# Side-chain replacements in a minibinder against a Thiothrix DjlA domain protein

The target was the co-chaperone DjlA N-terminal domain-containing protein from Thiothrix, or possibly one domain of it.

Target sequence: MKKSALKQQEQLAKQIQNEALVRLMLLARYQDKKLSLSEQDAYNRSLQKIEWHSVTDVTMFTMREIASVRKALETTEKTEAFIHQQCLSFTSPEAKNQCLIVLKQIAAADKSDPRENQFIHQVEAALGLAHA

Starting minibinder sequence: SKERLKALFDELDRLFAAYYAKKSAAPPEEYKRVFREFLLEIKPIAQKLAALGDNDGFFLLKLANKYLAELAASD

This is the structural model for those sequences.
């Protein structure tokens, strides 16, 4: 396989993961009704670090996905299905761990908050990283 | 207020879908006009969301204003 075709394949795979990650980052913001300044900073920093490989810039993608993610929050069942679907994009152990690191930084304002803990547990389960 | 938030997000969904349909049908020289028109359509929705205290309303309003300023600077 030529070097340029391999790079294009890698960029496409990364972009699919990037889009799934942004959707989960938005969902992480919704676990606590009170968005702290530190959570907003963590979200913004994580968004800026994403190596984005699409003609639709990451800011426009985020604007588009807000409604879709808010719709997924309508029921517990929709939320669980949404998380499962996004987690399918993370196939390597490295991608899965990086996904969790980012989401924990956004959702970690209060470790005792049951909603944030439940969200992280759901993501871990969906990634196949069962936690004891 | 939950029903009002849902109606506003449903309207945003419709506006995004309409924008992508209009852009896909437009020649490239119309892209700025189509995008500007779209931003002007979503801005009052974002303002209503922000007035209800919705954090995505503040976020969307900030982004819409950013893009509108960039379009004005490119004229």
């Amino acid at each position: 396989m030529k070097k340029s075709a391999l790079k294009q394949q890698e960029q496409l795979a990364k972009q699919i993961q990037n889009e799934a990650l942004v959707r989960l980052m938005l969902l992480a913001r919704y676990q606590d009704k009170k968005l702290s300044l530190s959570e907003q900073d963590a979200y913004n920093r994580s968004l800026q670090k994403i190596e984005w490989h699409s003609v639709t810039d990451v800011t426009m993608f985020t604007m588009r996905e807000i409604a879709s993610v808010r719709k997924a929050l309508e029921t517990t069942e929709k939320t669980e299905a949404f998380i499962h679907q996004q987690c399918l994009s993370f196939t390597s152990p490295e991608a899965k761990n990086q996904c969790l690191i980012v989401l924990k930084q956004i959702a970690a304002a209060d470790k005792s908050d049951p909603r944030e803990n439940q969200f992280i547990h759901q993501v871990e389960a969906a990634l196949g990283l069962a936690h004891a | 207020s939950k029903e009002r938030l849902k109606a506003l997000f449903d309207e945003l969904d419709r506006l995004f879908a309409a924008y992508y349909a209009k852009k896909s049908a437009a020649p490239p020289e119309e892209y700025k006009r189509v995008f500007r028109e779209f931003l002007l359509e979503i801005k009052p929705i974002a303002q209503k969301l922000a007035a209800l205290g919705d954090n995505d309303g503040f976020f969307l309003l900030k982004l819409a204003n950013k893009y509108l300023a960039e379009l004005a600077a490119s004229d």

All structures and binding effects described here were computed, and only experiments could confirm them.

## 1. p.Phe9Glu and p.Tyr20Thr

In binder helix 1, Phe9 lay against target Ile66, Ala67 and Arg70, and Tyr20 against target Arg64. The mutant with glutamate and threonine at these positions ranked worse than the starting design, which was retained. No reliable complex was modelled. Placing a charge beside nonpolar side chains was plausibly costly, but the two effects could not be separated.

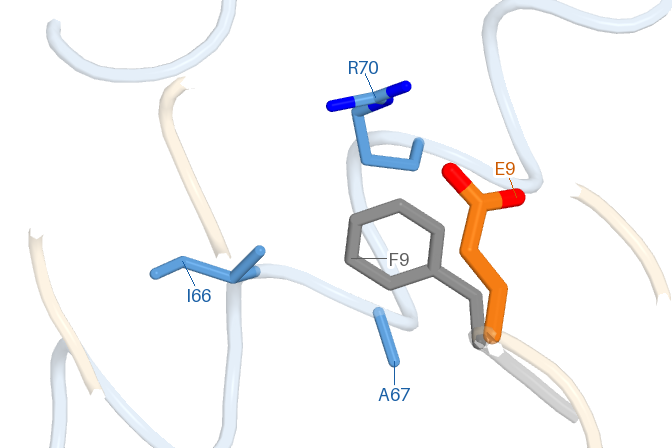
The p.Phe9Glu replacement overlaid on the earlier pose, with the old side chain gray, the new one orange and target Ile66, Ala67 and Arg70 blue. Here and below, any dashes link polar atoms that lie close in one sampled model; the text follows the consensus of the predictions, so the two can differ.

## 2. p.Asp13Glu

Binder Asp13, in helix 1, only grazed target Ala67. Lengthening it to glutamate was predicted to improve binding, and this mutant became the best design so far. Glu13 packed against Ala67 and formed a salt bridge with target Lys71, while binder Tyr67 gained packing against target Met60. The extra methylene probably gave the side chain the reach it needed.

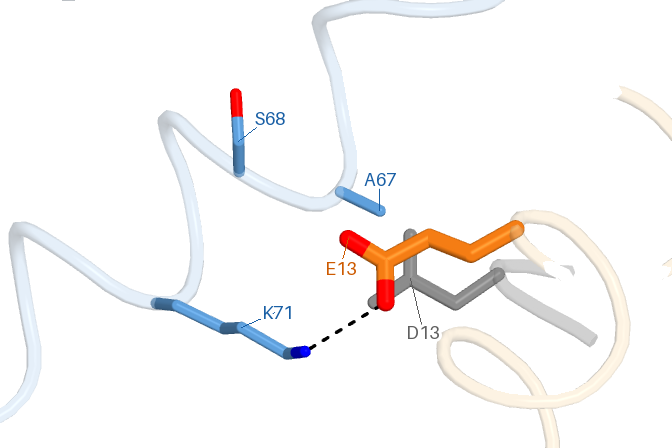
The p.Asp13Glu replacement beside target Ala67, Ser68 and Lys71.

## 3. p.Ile42Leu

Ile42, in binder helix 2, had no consistent contact with the target. Its leucine mutant ranked better and was carried forward. Leu42 merely brushed target Met63, and binder Tyr67 lost both its hydrogen bond to target Asp57 and its packing against Met63. These contacts did not explain the gain.

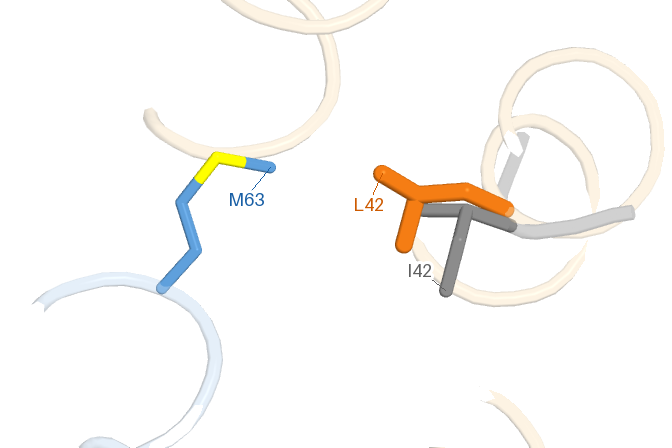
The p.Ile42Leu replacement near target Met63.

## 4. p.Asp10Leu and p.Asp56Val

Binder Asp10, in helix 1, lightly touched target Lys71. Asp56, in binder helix 3, formed salt bridges with target Arg29 and Arg70, hydrogen-bonded to target Tyr30, and packed against that ring and Ile66. Making both aspartates hydrophobic was computed to be strongly unfavorable, and the pair was dropped. No dependable pose emerged. Losing the polar network of Asp56 was the likelier cause, although neither replacement was tested alone.

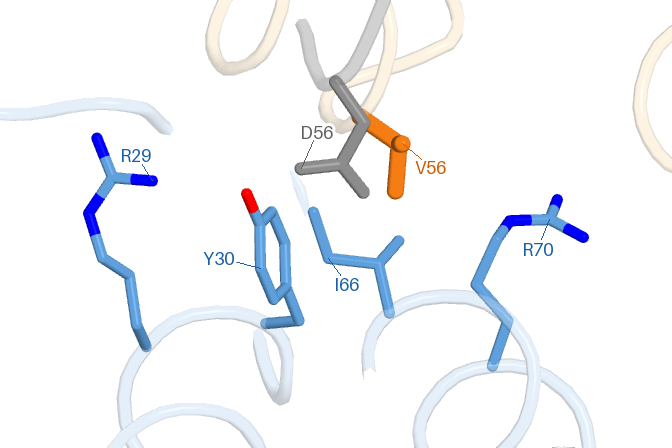
The p.Asp56Val replacement with target Arg29, Tyr30, Ile66 and Arg70.

## 5. p.Asp54Leu

From the binder loop before helix 3, Asp54 made a salt bridge with target Arg70. The leucine mutant ranked far worse than the best design so far. Leu54 hardly touched Arg70, and binder Tyr20 lost contact with target Thr56. Gains elsewhere, including a salt bridge from binder Asp10 to target Lys71, apparently could not offset the missing charge pair.

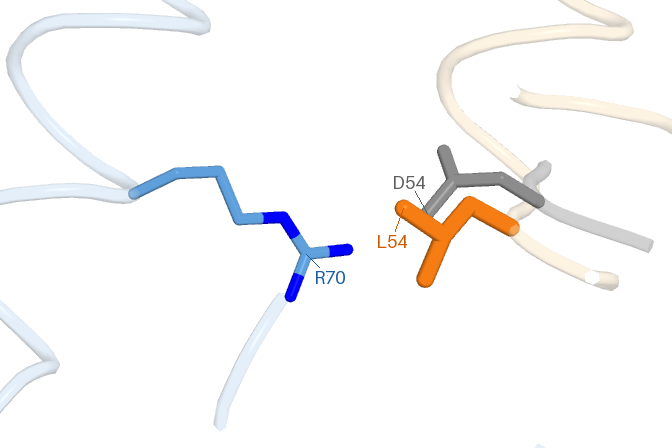
The p.Asp54Leu replacement beside target Arg70.

## 6. p.Asp54His and p.Asn55His

Histidines replaced binder Asp54, the partner of target Arg70, and its helix 3 neighbor Asn55, which skimmed target Leu35. This was predicted to impair binding severely, so neither was kept. The mutant could not be placed with confidence. Histidine is bulkier and usually neutral, probably a poor substitute for a carboxylate, though position 55 may also have contributed.

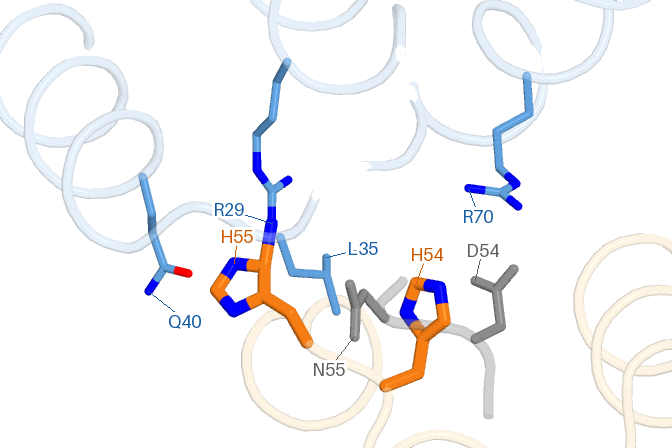
The p.Asp54His and p.Asn55His replacements with target Arg29, Leu35, Gln40 and Arg70.

## 7. p.Asp54Ile

Binder Asp54, still paired with target Arg70 in the best design so far, was changed to isoleucine. The mutant ranked far worse and was discarded. Its bound arrangement was uncertain. Isoleucine cannot form a salt bridge, and its branching near the backbone may also have suited the loop poorly.

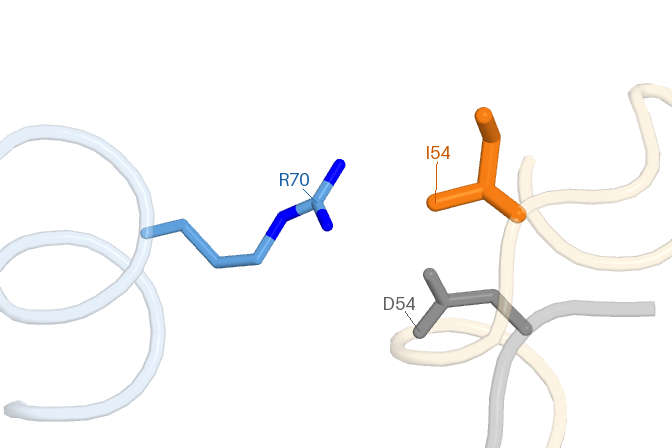
The p.Asp54Ile replacement near target Arg70.

## 8. p.Asp54Thr

Threonine put a hydroxyl where binder Asp54 had offered target Arg70 a carboxylate. The replacement was computed to be highly unfavorable, and aspartate stayed. Thr54 made no stable target contact, while binder Glu13 and Tyr20 lost packing against target Ala67 and Arg64, respectively. Polarity alone seemed insufficient at this position.

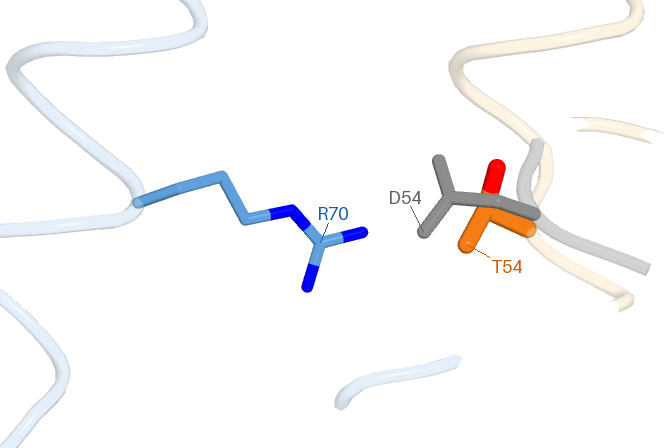
The p.Asp54Thr replacement with target Arg70.

## 9. p.Asp54Glu and p.Phe59Glu

Glutamate replaced both binder Asp54, bridged to target Arg70, and binder Phe59, which rested on target Ile66 from helix 3. The pair ranked far worse and was set aside. No trustworthy pose was obtained. Position 54 kept its charge, so the cause may have been its added length, the new charge beside hydrophobic Ile66, or both.

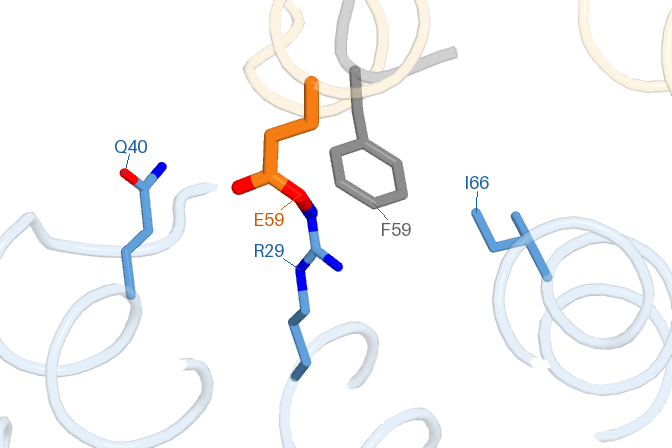
The p.Phe59Glu replacement among target Arg29, Gln40 and Ile66.

## 10. p.Glu13Ser and p.Tyr67Thr

Binder Glu13 contacted target Ala67 and Lys71, while Tyr67, in binder helix 3, leaned on target Thr59. Shortening both was predicted to impair binding greatly, leaving the best design so far unchanged. The complex could not be modelled reliably. Serine and threonine probably fell short of those partners, but the share of each in the loss was unknown.

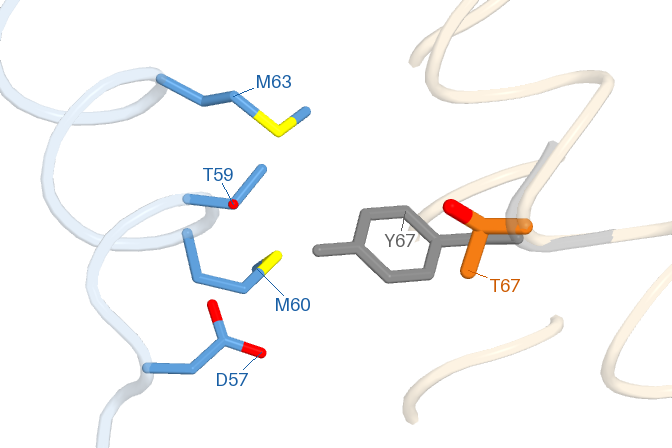
The p.Tyr67Thr replacement overlaid on the earlier pose, with target Asp57, Thr59, Met60 and Met63.

## 11. p.Tyr20Phe

Binder Tyr20 lay against target Thr56 and Arg64 at this stage. Removing its hydroxyl left the ranking about the same, and tyrosine was retained. Phe20 preserved both contacts, suggesting that the hydroxyl contributed little.

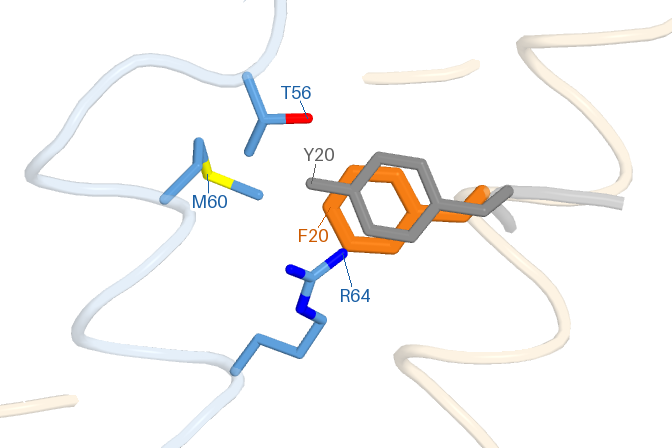
The p.Tyr20Phe replacement beside target Thr56, Met60 and Arg64.

## 12. p.Phe59Tyr and p.Leu63Asn

In binder helix 3, Phe59 touched target Ile66, and Leu63 touched target Thr59 and Met63. Replacing both with more polar residues was computed to be favorable, and this mutant became the best design so far.

Tyr59 packed against target Thr62 as well as Ile66, and Asn63 kept the partners of the leucine. Binder Tyr67 regained its hydrogen bond to target Asp57, while binder Tyr20 lost contact with target Thr56. Polar groups may have suited a surface that included threonines, but neither replacement could be credited individually.

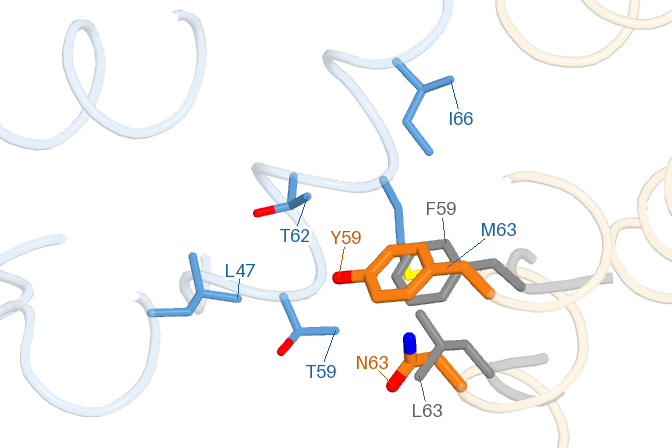
The p.Phe59Tyr and p.Leu63Asn replacements with target Thr59, Thr62, Met63 and Ile66.

## 13. p.Glu13Gln

Binder Glu13 packed against target Ala67 and paired with target Lys71. Its uncharged counterpart, glutamine, made little difference to predicted binding and was not adopted. Gln13 kept the packing and hydrogen-bonded to target Ser68 and Lys71. Since glutamate had outranked the shorter aspartate, reach and polarity seemed more important here than charge.

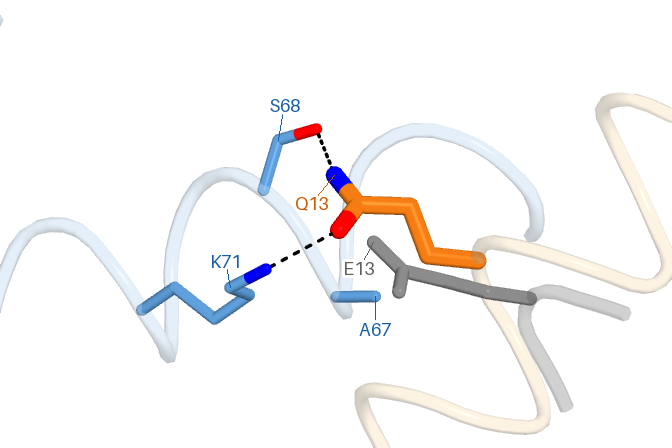
The p.Glu13Gln replacement near target Ala67, Ser68 and Lys71.

## 14. p.Tyr59His

Binder Tyr59, resting on target Thr62 and Ile66, was exchanged for histidine. The mutant ranked about level with the best design so far, so tyrosine stayed. His59 gave up that packing and only brushed target Arg29 and Gln40. The tyrosine contacts therefore appeared dispensable, a reminder that a modelled contact need not contribute much.

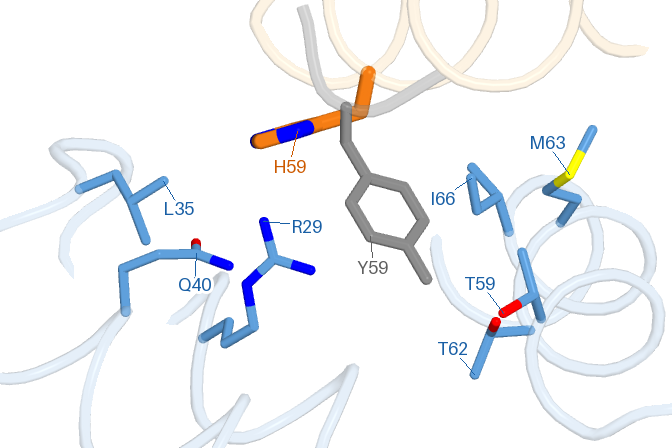
The p.Tyr59His replacement with target residues including Arg29, Gln40, Thr62 and Ile66.

## 15. p.Leu5Met

Early in binder helix 1, Leu5 made marginal contact with target Arg70. Methionine was computed to be roughly neutral and was not carried forward. Met5 touched Arg70 just as lightly, consistent with a peripheral position that accepted either hydrophobic side chain.

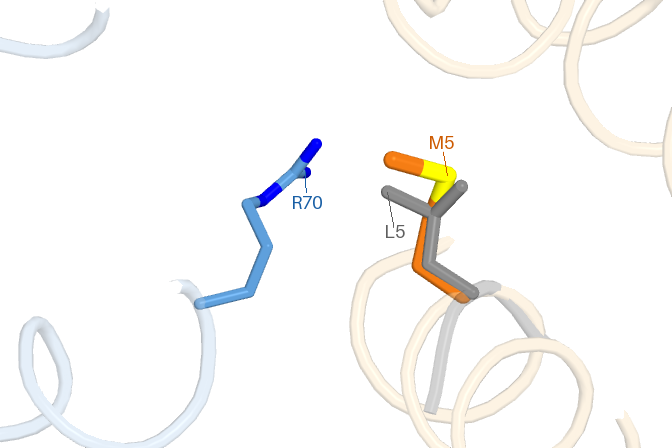
The p.Leu5Met replacement near target Arg70.

## 16. p.Phe35Trp and p.Asp56Asn

Phe35, in binder helix 2, packed against target Met60, while binder Asp56 engaged target Arg29, Tyr30, Ile66 and Arg70. Enlarging the ring and neutralizing the acid was predicted to impair binding, and both replacements were dropped.

Trp35 still met Met60. Asn56 kept its packing and the hydrogen bond to Tyr30 but lost both salt bridges. Elsewhere, binder Phe16 gained packing against Met60 as binder Tyr67 lost it, and binder Phe9 lost target Ala67. The missing charge was a likely cause, although the bulk of tryptophan could not be excluded.

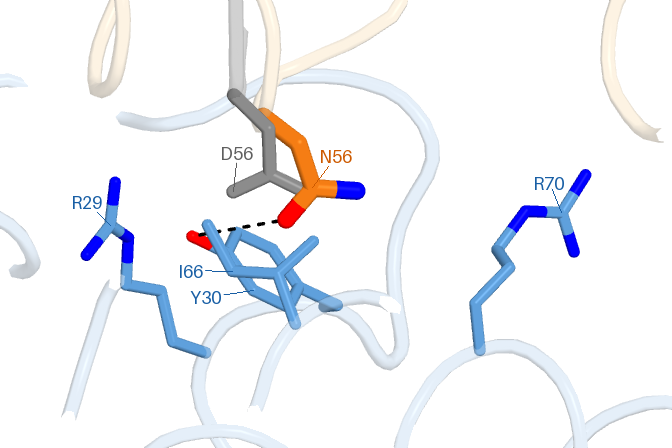
The p.Asp56Asn replacement among target Arg29, Tyr30, Ile66 and Arg70.

## 17. p.Leu12Asp and p.Tyr20Asn

In binder helix 1, Leu12 grazed target Met63, and Tyr20 lay against target Arg64. With aspartate and asparagine in their places, the mutant ranked better and was kept. Asp12 only skimmed target Met63 and Ala67, Asn20 scarcely reached Arg64, and binder Phe38 lost its packing against target Met60. The contacts did not account for the improvement or show which replacement was responsible.

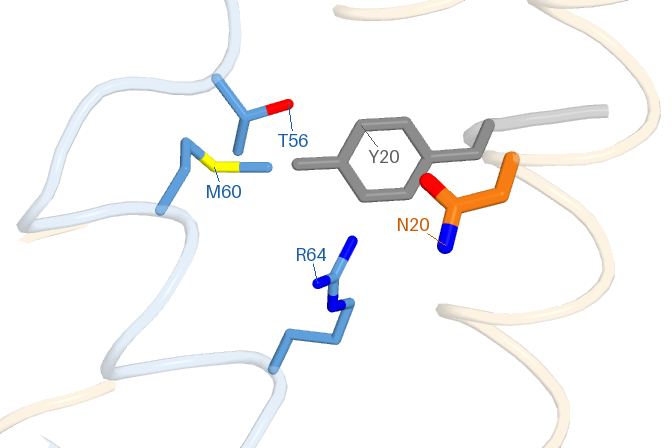
The p.Tyr20Asn replacement beside target Thr56, Met60 and Arg64.

## The resulting design and the target's preferences

Mutant 17 was the best overall, combining p.Leu12Asp, p.Asp13Glu, p.Tyr20Asn, p.Ile42Leu, p.Phe59Tyr and p.Leu63Asn. It ranked far better than the start, and its interface was predicted with confidence.

Final sequence: SKERLKALFDEDERLFAAYNAKKSAAPPEEYKRVFREFLLELKPIAQKLAALGDNDGFYLLKNANKYLAELAASD

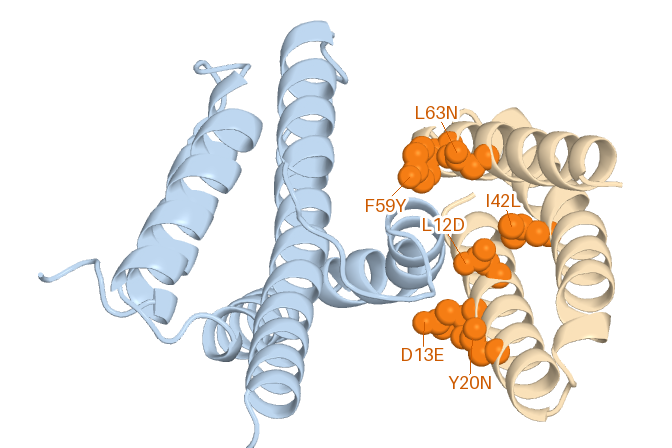
The whole final complex, with the target pale blue, the binder pale orange and side chains that differ from the start as orange spheres.

The predictions favored a hydrophobic center bordered by polar partners for the target's basic residues. In the final model, binder Phe9, Phe16 and Leu60 together covered target Met63, Ile66 and Ala67, while binder Tyr19, Phe35 and Tyr67 surrounded target Met60. Tyr67 also hydrogen-bonded to target Asp57 and the Met60 backbone. Most of these residues were never replaced alone, so their roles were inferred largely from structure.

The clearest preference was for aspartate at binder position 54, facing target Arg70. Binder Asp56, engaging target Arg70 and Tyr30, also appeared important, though it was tested only in double mutants. Target Lys71 paired with binder Asp10 and Glu13, and position 13 favored a long polar side chain, either glutamate or glutamine. Leucine was preferred to isoleucine at binder position 42, and position 59 accepted tyrosine or histidine. Tyr59 with Asn63, and Asp12 with Asn20, were favored as pairs.

The predictions argued against removing the binder's acid at position 54 and, less certainly, against neutralizing position 56, putting acids beside target Ile66 at binder positions 9 or 59, or shortening binder residues 13 and 67 together.